# Fitting a nanobody to a DUF397 protein

The target, a DUF397 domain-containing protein from Actinomycetes, offers a site made largely of loops, where charged side chains lie among prolines and small hydrophobic residues. A binder must cover the nonpolar surface without leaving buried charges or backbone groups short of partners.

Target sequence: MDTDIRSADRPDVRPGRSVAADSLGPLPWRKSRASGAGNCVELAPVADGVVAVRHSQDPHGPALIYSAAEIAAFVAGAKDGEFDDLLA

Starting nanobody (VHH): EVQLVESGGRLVRTGGSLRLSCAASGFTFSKYNMGWFRQAPGKEREVVAAISPRGDSTWHADSVKGRFTISRDNAKNTVYLQMNSLKPEDTAVYYCAALGVDRSTGLLDYYWGQGTQVTVSS

This is the structural model for those sequences.
């Protein structure tokens, strides 16, 4: 019988994976101050160059794993207004 | 054998200052994100501050921003939390944590210390 908690508790956090957000343990999940106290997109660092993304009201749901380069490209595009049409 | 050992927690008065230390061993410290977490009686553990492997990026929770400062010294394998303007609501057990990824497997490495008690009195 194998009860190695380390094996069971070590999610695969390579960019492109989706894992249960609570399997990542406590992380410094951050949201934009523009979101206020409400529901929001949250991001957290997982490792050097690895970022997780979740919905603030679904801490037991999925977290999407991205590279820092992917998030940097998204942030740059957002600053340039490339996604503003999705918000109408 | 991974070890994170917190120290420096004690009783202090409101408005006081305290510096916590966390000595790390058994892993390549300079490759890991480090963080301070806290847990007050009857509450869930919450993140207080985090610092990147090289120390060039830091994050602090809004409740402590401007009062607490995380830092690290990679030559000494130590992470710090400078706590100023302490309030009774800062009373908690403070935990050091290390977070990284095993590059060969892609699996998460997450390590915790045993905690140090901080009590802020009126």
């Amino acid at each position: 019988m194998d009860t190695d908690i380390r094996s069971a508790d070590r999610p695969d956090v390579r960019p492109g994976r989706s894992v249960a957000a609570d399997s990542l343990g406590p992380l410094p999940w951050r949201k934009s101050r523009a979101s206020g106290a409400g529901n929001c997109v949250e991001l957290a660092p997982v490792a050097d160059g690895v970022v997780a993304v979740r919905h603030s009201q679904d801490p037991h749901g999925p977290a999407l794993i991205y590279s820092a380069a992917e998030i940097a490209a998204f942030v740059a595009g957002a600053k340039d207004g490339e996604f503003d049409d999705l918000l109408a | 054998e991974v070890q994170l050992v917190e120290s420096g927690g004690r009783l202090v008065r409101t408005g006081g200052s305290l510096r916590l230390s966390c000595a790390a061993s058994g892993f390549t410290f300079s490759k890991y994100n480090m963080g301070w977490f806290r847990q007050a009686p009857g509450k869930e553990r919450e993140v207080v501050a985090a610092i990147s492997p090289r120390g060039d990026s830091t994050w602090h929770a809004d409740s402590v921003k401007g009062r607490f400062t995380i830092s690290r010294d990679n030559a000494k394998n130590t992470v710090y939390l400078q706590m100023n303007s302490l309030k009774p609501e800062d009373t908690a057990v403070y935990y050091c944590a290390a977070l990284g990824v095993d590059r060969s497997t892609g699996l998460l490495d997450y390590y915790w210390g045993q905690g140090t008690q901080v009590t802020v009195s009126s």

Residues are numbered sequentially along each chain, not by an antibody convention. Every effect described here rests on a model's assessment of a predicted interface, so neither structures nor outcomes are measured. Each variant is made from, and compared with, the best design so far, called the baseline.

## 1. V101I

V101I, in CDR3, outperforms the starting design in silico and becomes the baseline. The start cannot be placed reliably on the target, so valine's contacts are unknown. Isoleucine sits against target V13, A47 and V50, and its extra carbon plausibly helps fill this hydrophobic patch.

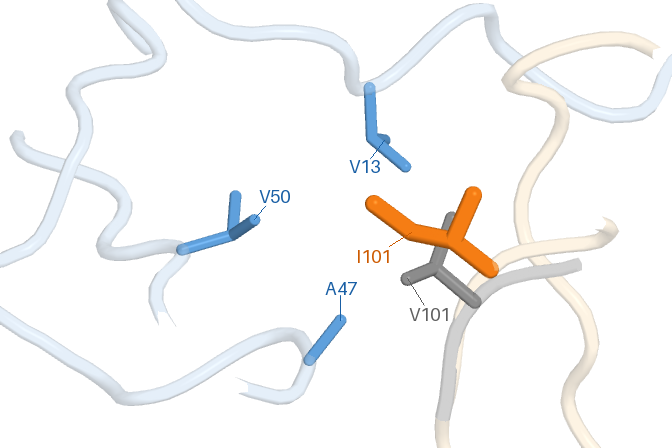
V101I, with the old side chain in gray, the new one in orange, and target V13, A47 and V50 in blue. Each close-up shows one of several predicted models, with close polar atoms joined by dashes; the text counts only contacts that most of the models share.

## 2. I101Y

I101Y, at the same CDR3 position, is predicted to be very harmful. Where isoleucine meets target V13, A47 and V50, tyrosine leaves the model without a dependable complex. The patch probably suits an aliphatic group better than a large, hydroxyl-bearing ring, and I101 stays.

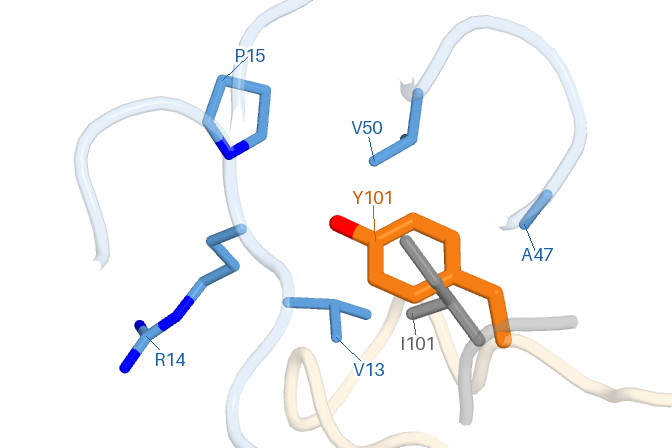
I101Y with target V13, R14, P15, A47 and V50.

## 3. L107Y

For L107Y, in CDR3, the predicted effect is strongly negative. Leucine rests against target R10 and D12, a reminder that charged residues also offer carbon surface. The variant has no trustworthy placement, perhaps because the rigid ring fits that surface poorly, so leucine is kept.

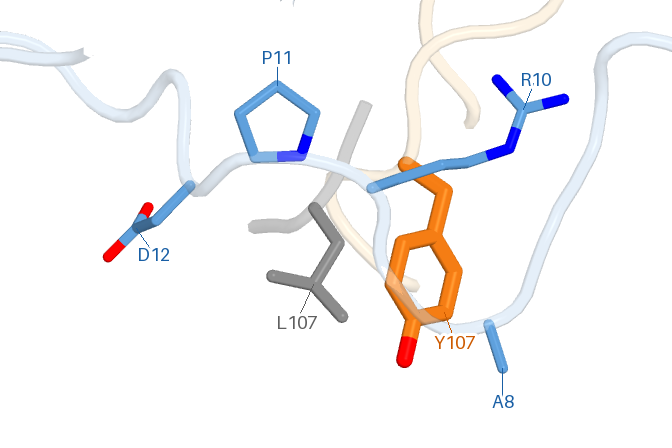
L107Y with target A8, R10, P11 and D12.

## 4. D109K

D109K, in CDR3, is computed to be unfavorable and is dropped. Aspartate forms a salt bridge with target R10, whereas the lysine variant's position is uncertain. Reversing the charge likely turns an attraction into a repulsion.

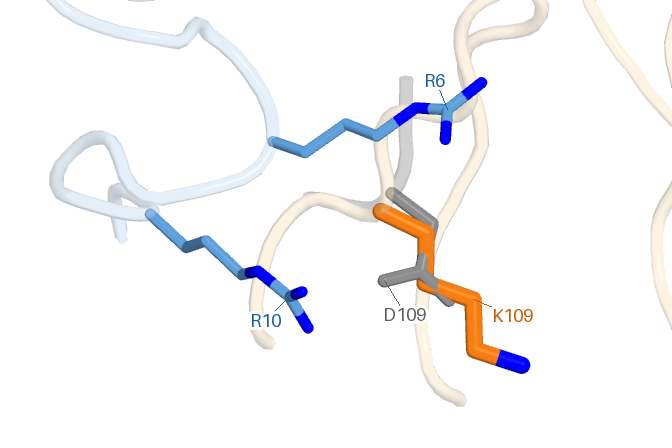
D109K with target R6 and R10.

## 5. P53K

P53K, in CDR2, underperforms the baseline in silico, so proline remains. Proline lies against target D48. A lysine might be expected to pair with that acid, yet no reliable complex emerges, and the contacts do not explain why.

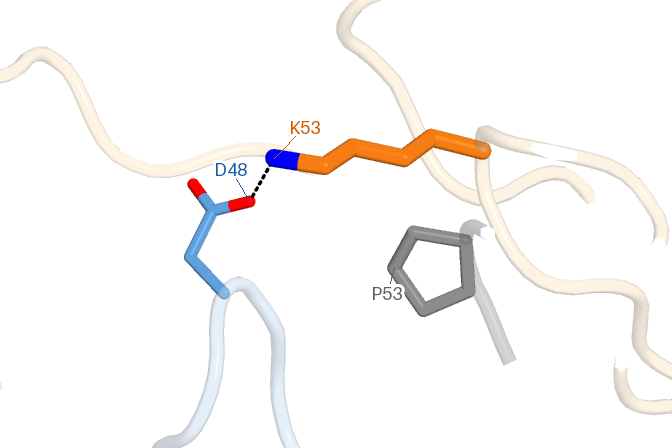
P53K with target D48.

## 6. Y111D

Y111D, in CDR3, is predicted to be harmful and is set aside. Tyrosine only grazes target T3, but with aspartate the binder's placement becomes doubtful. So faint a contact hardly accounts for the result, although the ring might also support its own loop.

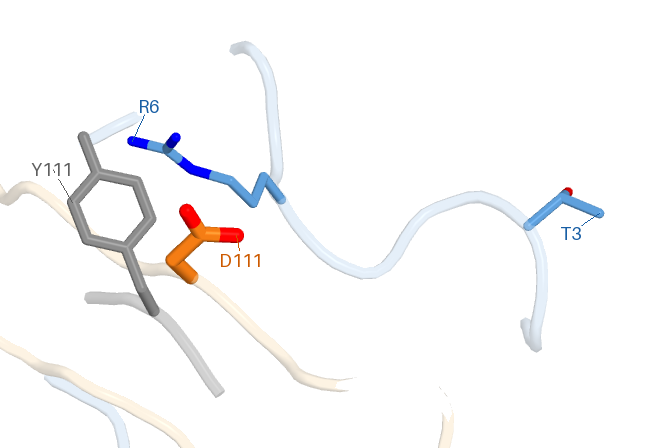
Y111D with target T3 and R6.

## 7. L108I

L108I, in CDR3, is computed to be highly unfavorable. Leucine touches target P11, V13 and L24 while its backbone hydrogen-bonds to that of P11. The isoleucine variant cannot be positioned with confidence. The two side chains are isomers, so shape is the likely cause: branching nearer the backbone may disturb both packing and pairing. L108 stays.

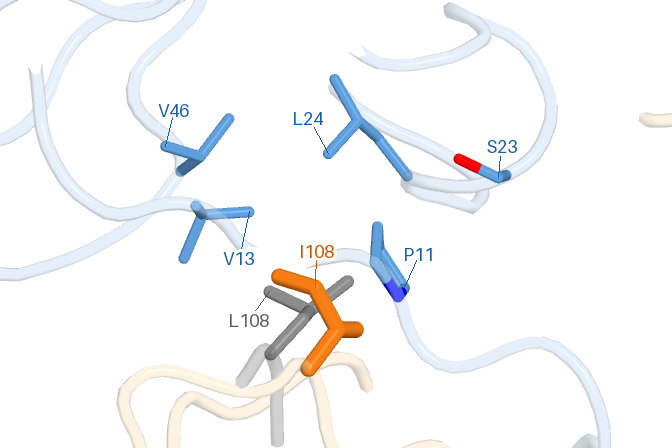
L108I with target P11, V13, S23, L24 and V46.

## 8. L99N

For L99N, in CDR3, the predicted effect is positive, and it joins V101I in the baseline. Leucine contacts target V46, whereas asparagine hydrogen-bonds to the backbone of target L24 and P26. A small amide can satisfy backbone groups that a hydrocarbon cannot, which may explain the gain.

The binder also shifts. Its V2 now meets target I5, its N33 meets L27 and its A50 meets P26, while its F37 leaves P26. Some of the benefit could come from this rearrangement.

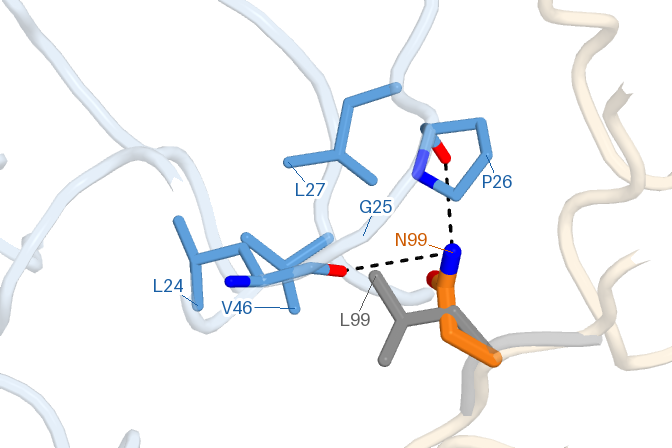
L99N, with the old binder laid onto the new pose, beside target L24, G25, P26, L27 and V46.

## 9. G106S

G106S, in CDR3, is predicted to be harmless but brings no clear gain, so the baseline keeps glycine. Both residues make a main-chain hydrogen bond with target V13, and serine adds contact with target R14. The backbone seems to do the work here.

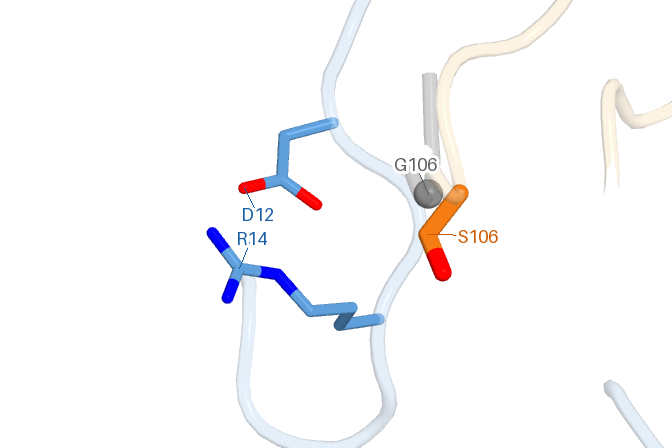
G106S with target D12 and R14.

## 10. Y110D

Y110D, in CDR3, underperforms by a wide margin in silico and is discarded. Tyrosine covers target A8, L24, G25 and P26 and pairs its backbone with that of A8. Aspartate yields no credible arrangement, presumably because a short, charged group cannot replace a ring across this largely nonpolar surface.

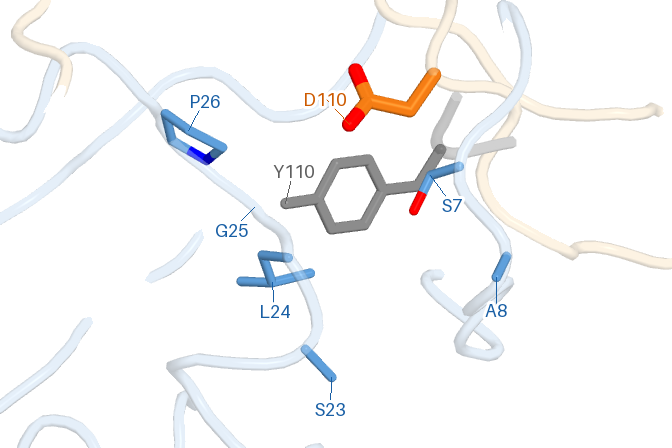
Y110D with target S7, A8, S23, L24, G25 and P26.

## 11. A50F

A50F, in CDR2, is computed to be unfavorable. Alanine fits against target P26, L27 and P28, while phenylalanine meets P28 and P45 in a shifted complex. Contacts form elsewhere, including binder F37 with target P26, but binder N33 loses its hold on target L27 and V46. The ring appears too bulky for the baseline arrangement, and alanine stays.

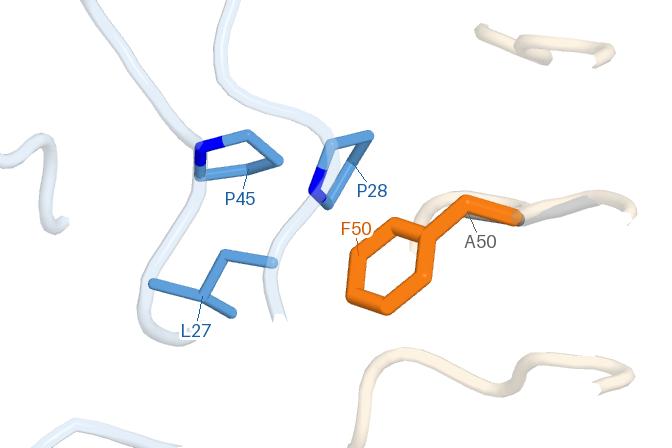
A50F, with the old binder laid onto the new pose, beside target L27, P28 and P45.

## 12. N33I

N33I, in CDR1, has a negative predicted effect and is not kept. Asparagine touches target L27 and hydrogen-bonds to the backbone of V46. Isoleucine instead contacts target P45 and A47, and the binder moves, drawing its A50 away from target P26 and L27. The new nonpolar contacts apparently cannot make up for the lost hydrogen bond and packing.

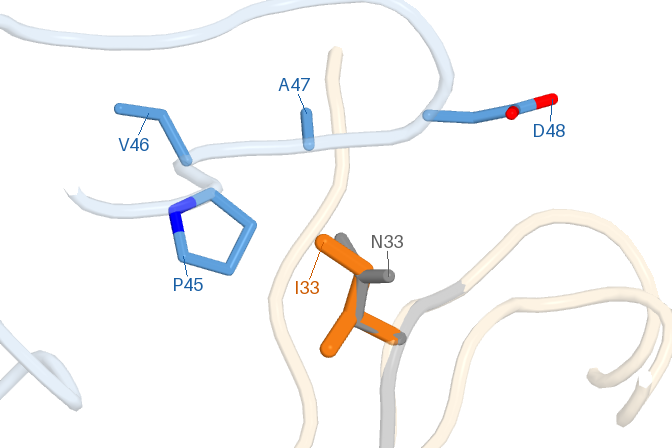
N33I, with the old binder laid onto the new pose, beside target P45, V46, A47 and D48.

## 13. G35A

G35A, in CDR1, underperforms in silico, so glycine remains. Glycine just brushes target P26, and alanine makes no consistent target contact. As the complex shifts, binder F37, P53 and W59 gain contacts, while binder V2, N33 and V47 part from target I5, L27 and P26, respectively. The added methyl may act indirectly, by changing how the nanobody seats.

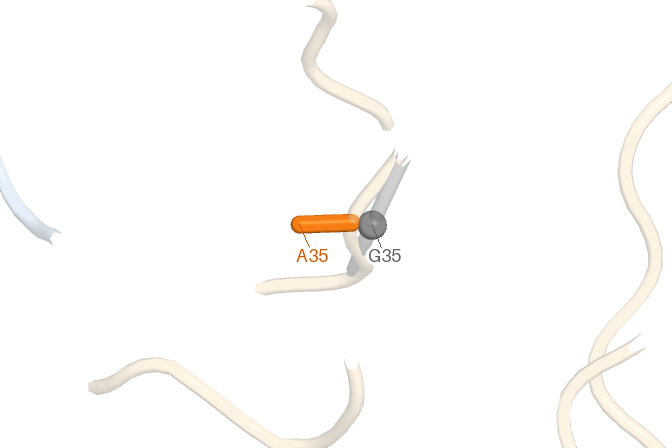
G35A, with the old binder laid onto the new pose and no target residue near enough to draw.

## 14. R54K

R54K, in CDR2, is computed to be roughly neutral, and the baseline is unchanged. Arginine forms a salt bridge with target D48, while lysine finds no lasting partner. That bridge may contribute little, as is common when water competes for the charges.

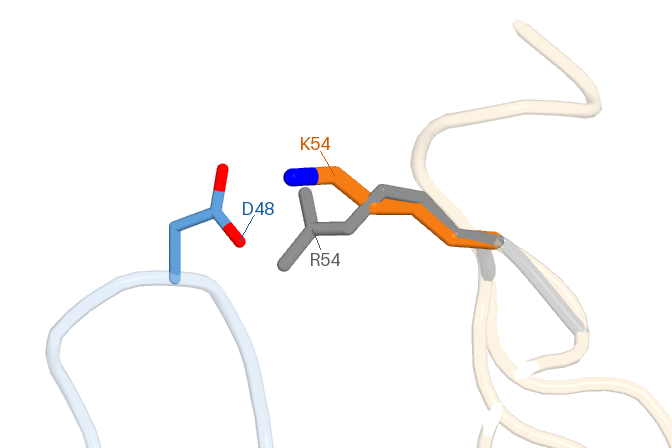
R54K with target D48.

## 15. G106N

G106N, in CDR3, performs about as well as the baseline in silico and is not carried forward. Like serine, asparagine preserves glycine's main-chain bond with target V13 and adds contact with R14. This again suggests room for a small polar side chain, but little reward for one.

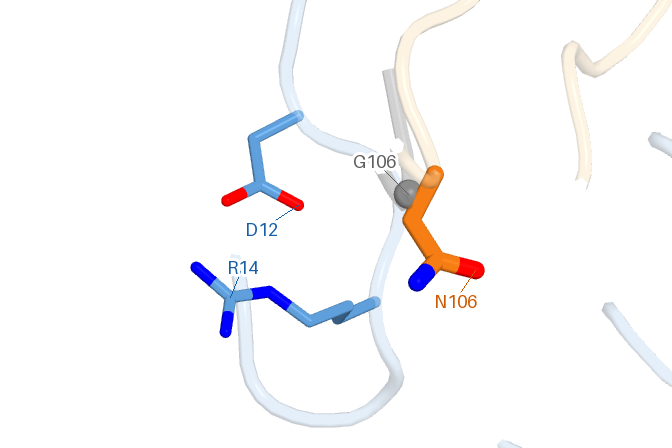
G106N with target D12 and R14.

## 16. P53W

P53W, in CDR2, is predicted to be very helpful and enters the baseline. In the design carrying L99N, proline has no persistent target contact. Tryptophan spreads across target P45, V46, A47 and D48, and binder I101 picks up contacts with target V46 and V50. The broad indole ring probably covers surface that proline cannot reach, letting CDR2 and CDR3 hold this stretch together.

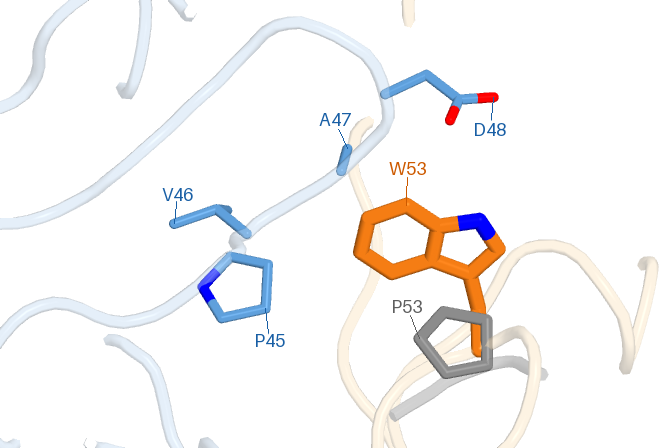
P53W with target P45, V46, A47 and D48.

## What this target wants from a binder

The best design combines V101I, L99N and P53W. It far outperforms the start in silico, although confidence in its predicted interface is only moderate.

Final sequence: EVQLVESGGRLVRTGGSLRLSCAASGFTFSKYNMGWFRQAPGKEREVVAAISWRGDSTWHADSVKGRFTISRDNAKNTVYLQMNSLKPEDTAVYYCAANGIDRSTGLLDYYWGQGTQVTVSS

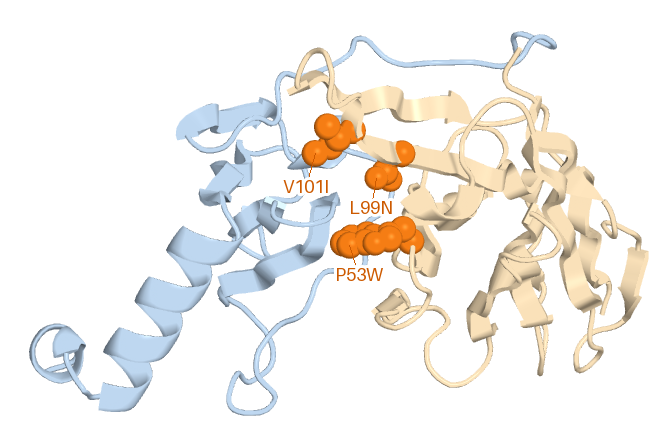
The whole final complex, with the target in pale blue, the binder in pale orange, and the side chains changed by P53W, L99N and V101I as orange spheres.

The predictions favor a CDR3 that follows the target's N-terminal loop, with binder G106, L108 and Y110, plus framework W112, pairing their backbones with target V13, P11, A8 and R6. They also favor closely matched hydrophobic shapes on the binder: isoleucine at 101, leucine at 107 and 108, tyrosine at 110 and tryptophan at 53.

Polar binder residues are favored where they have specific partners: asparagines at 33 and 99 for the target backbone, and aspartate at 109 for target R10. Binder positions 35 and 50 do best kept small, while 106 tolerates serine or asparagine and 54 tolerates lysine.

The predictions argue against tyrosine at binder positions 101 and 107, isoleucine at 33 and 108, lysine at 53 and 109, and aspartate at 110 and 111. Added bulk appears to pay only where it reaches uncovered target surface without displacing the contacts around it.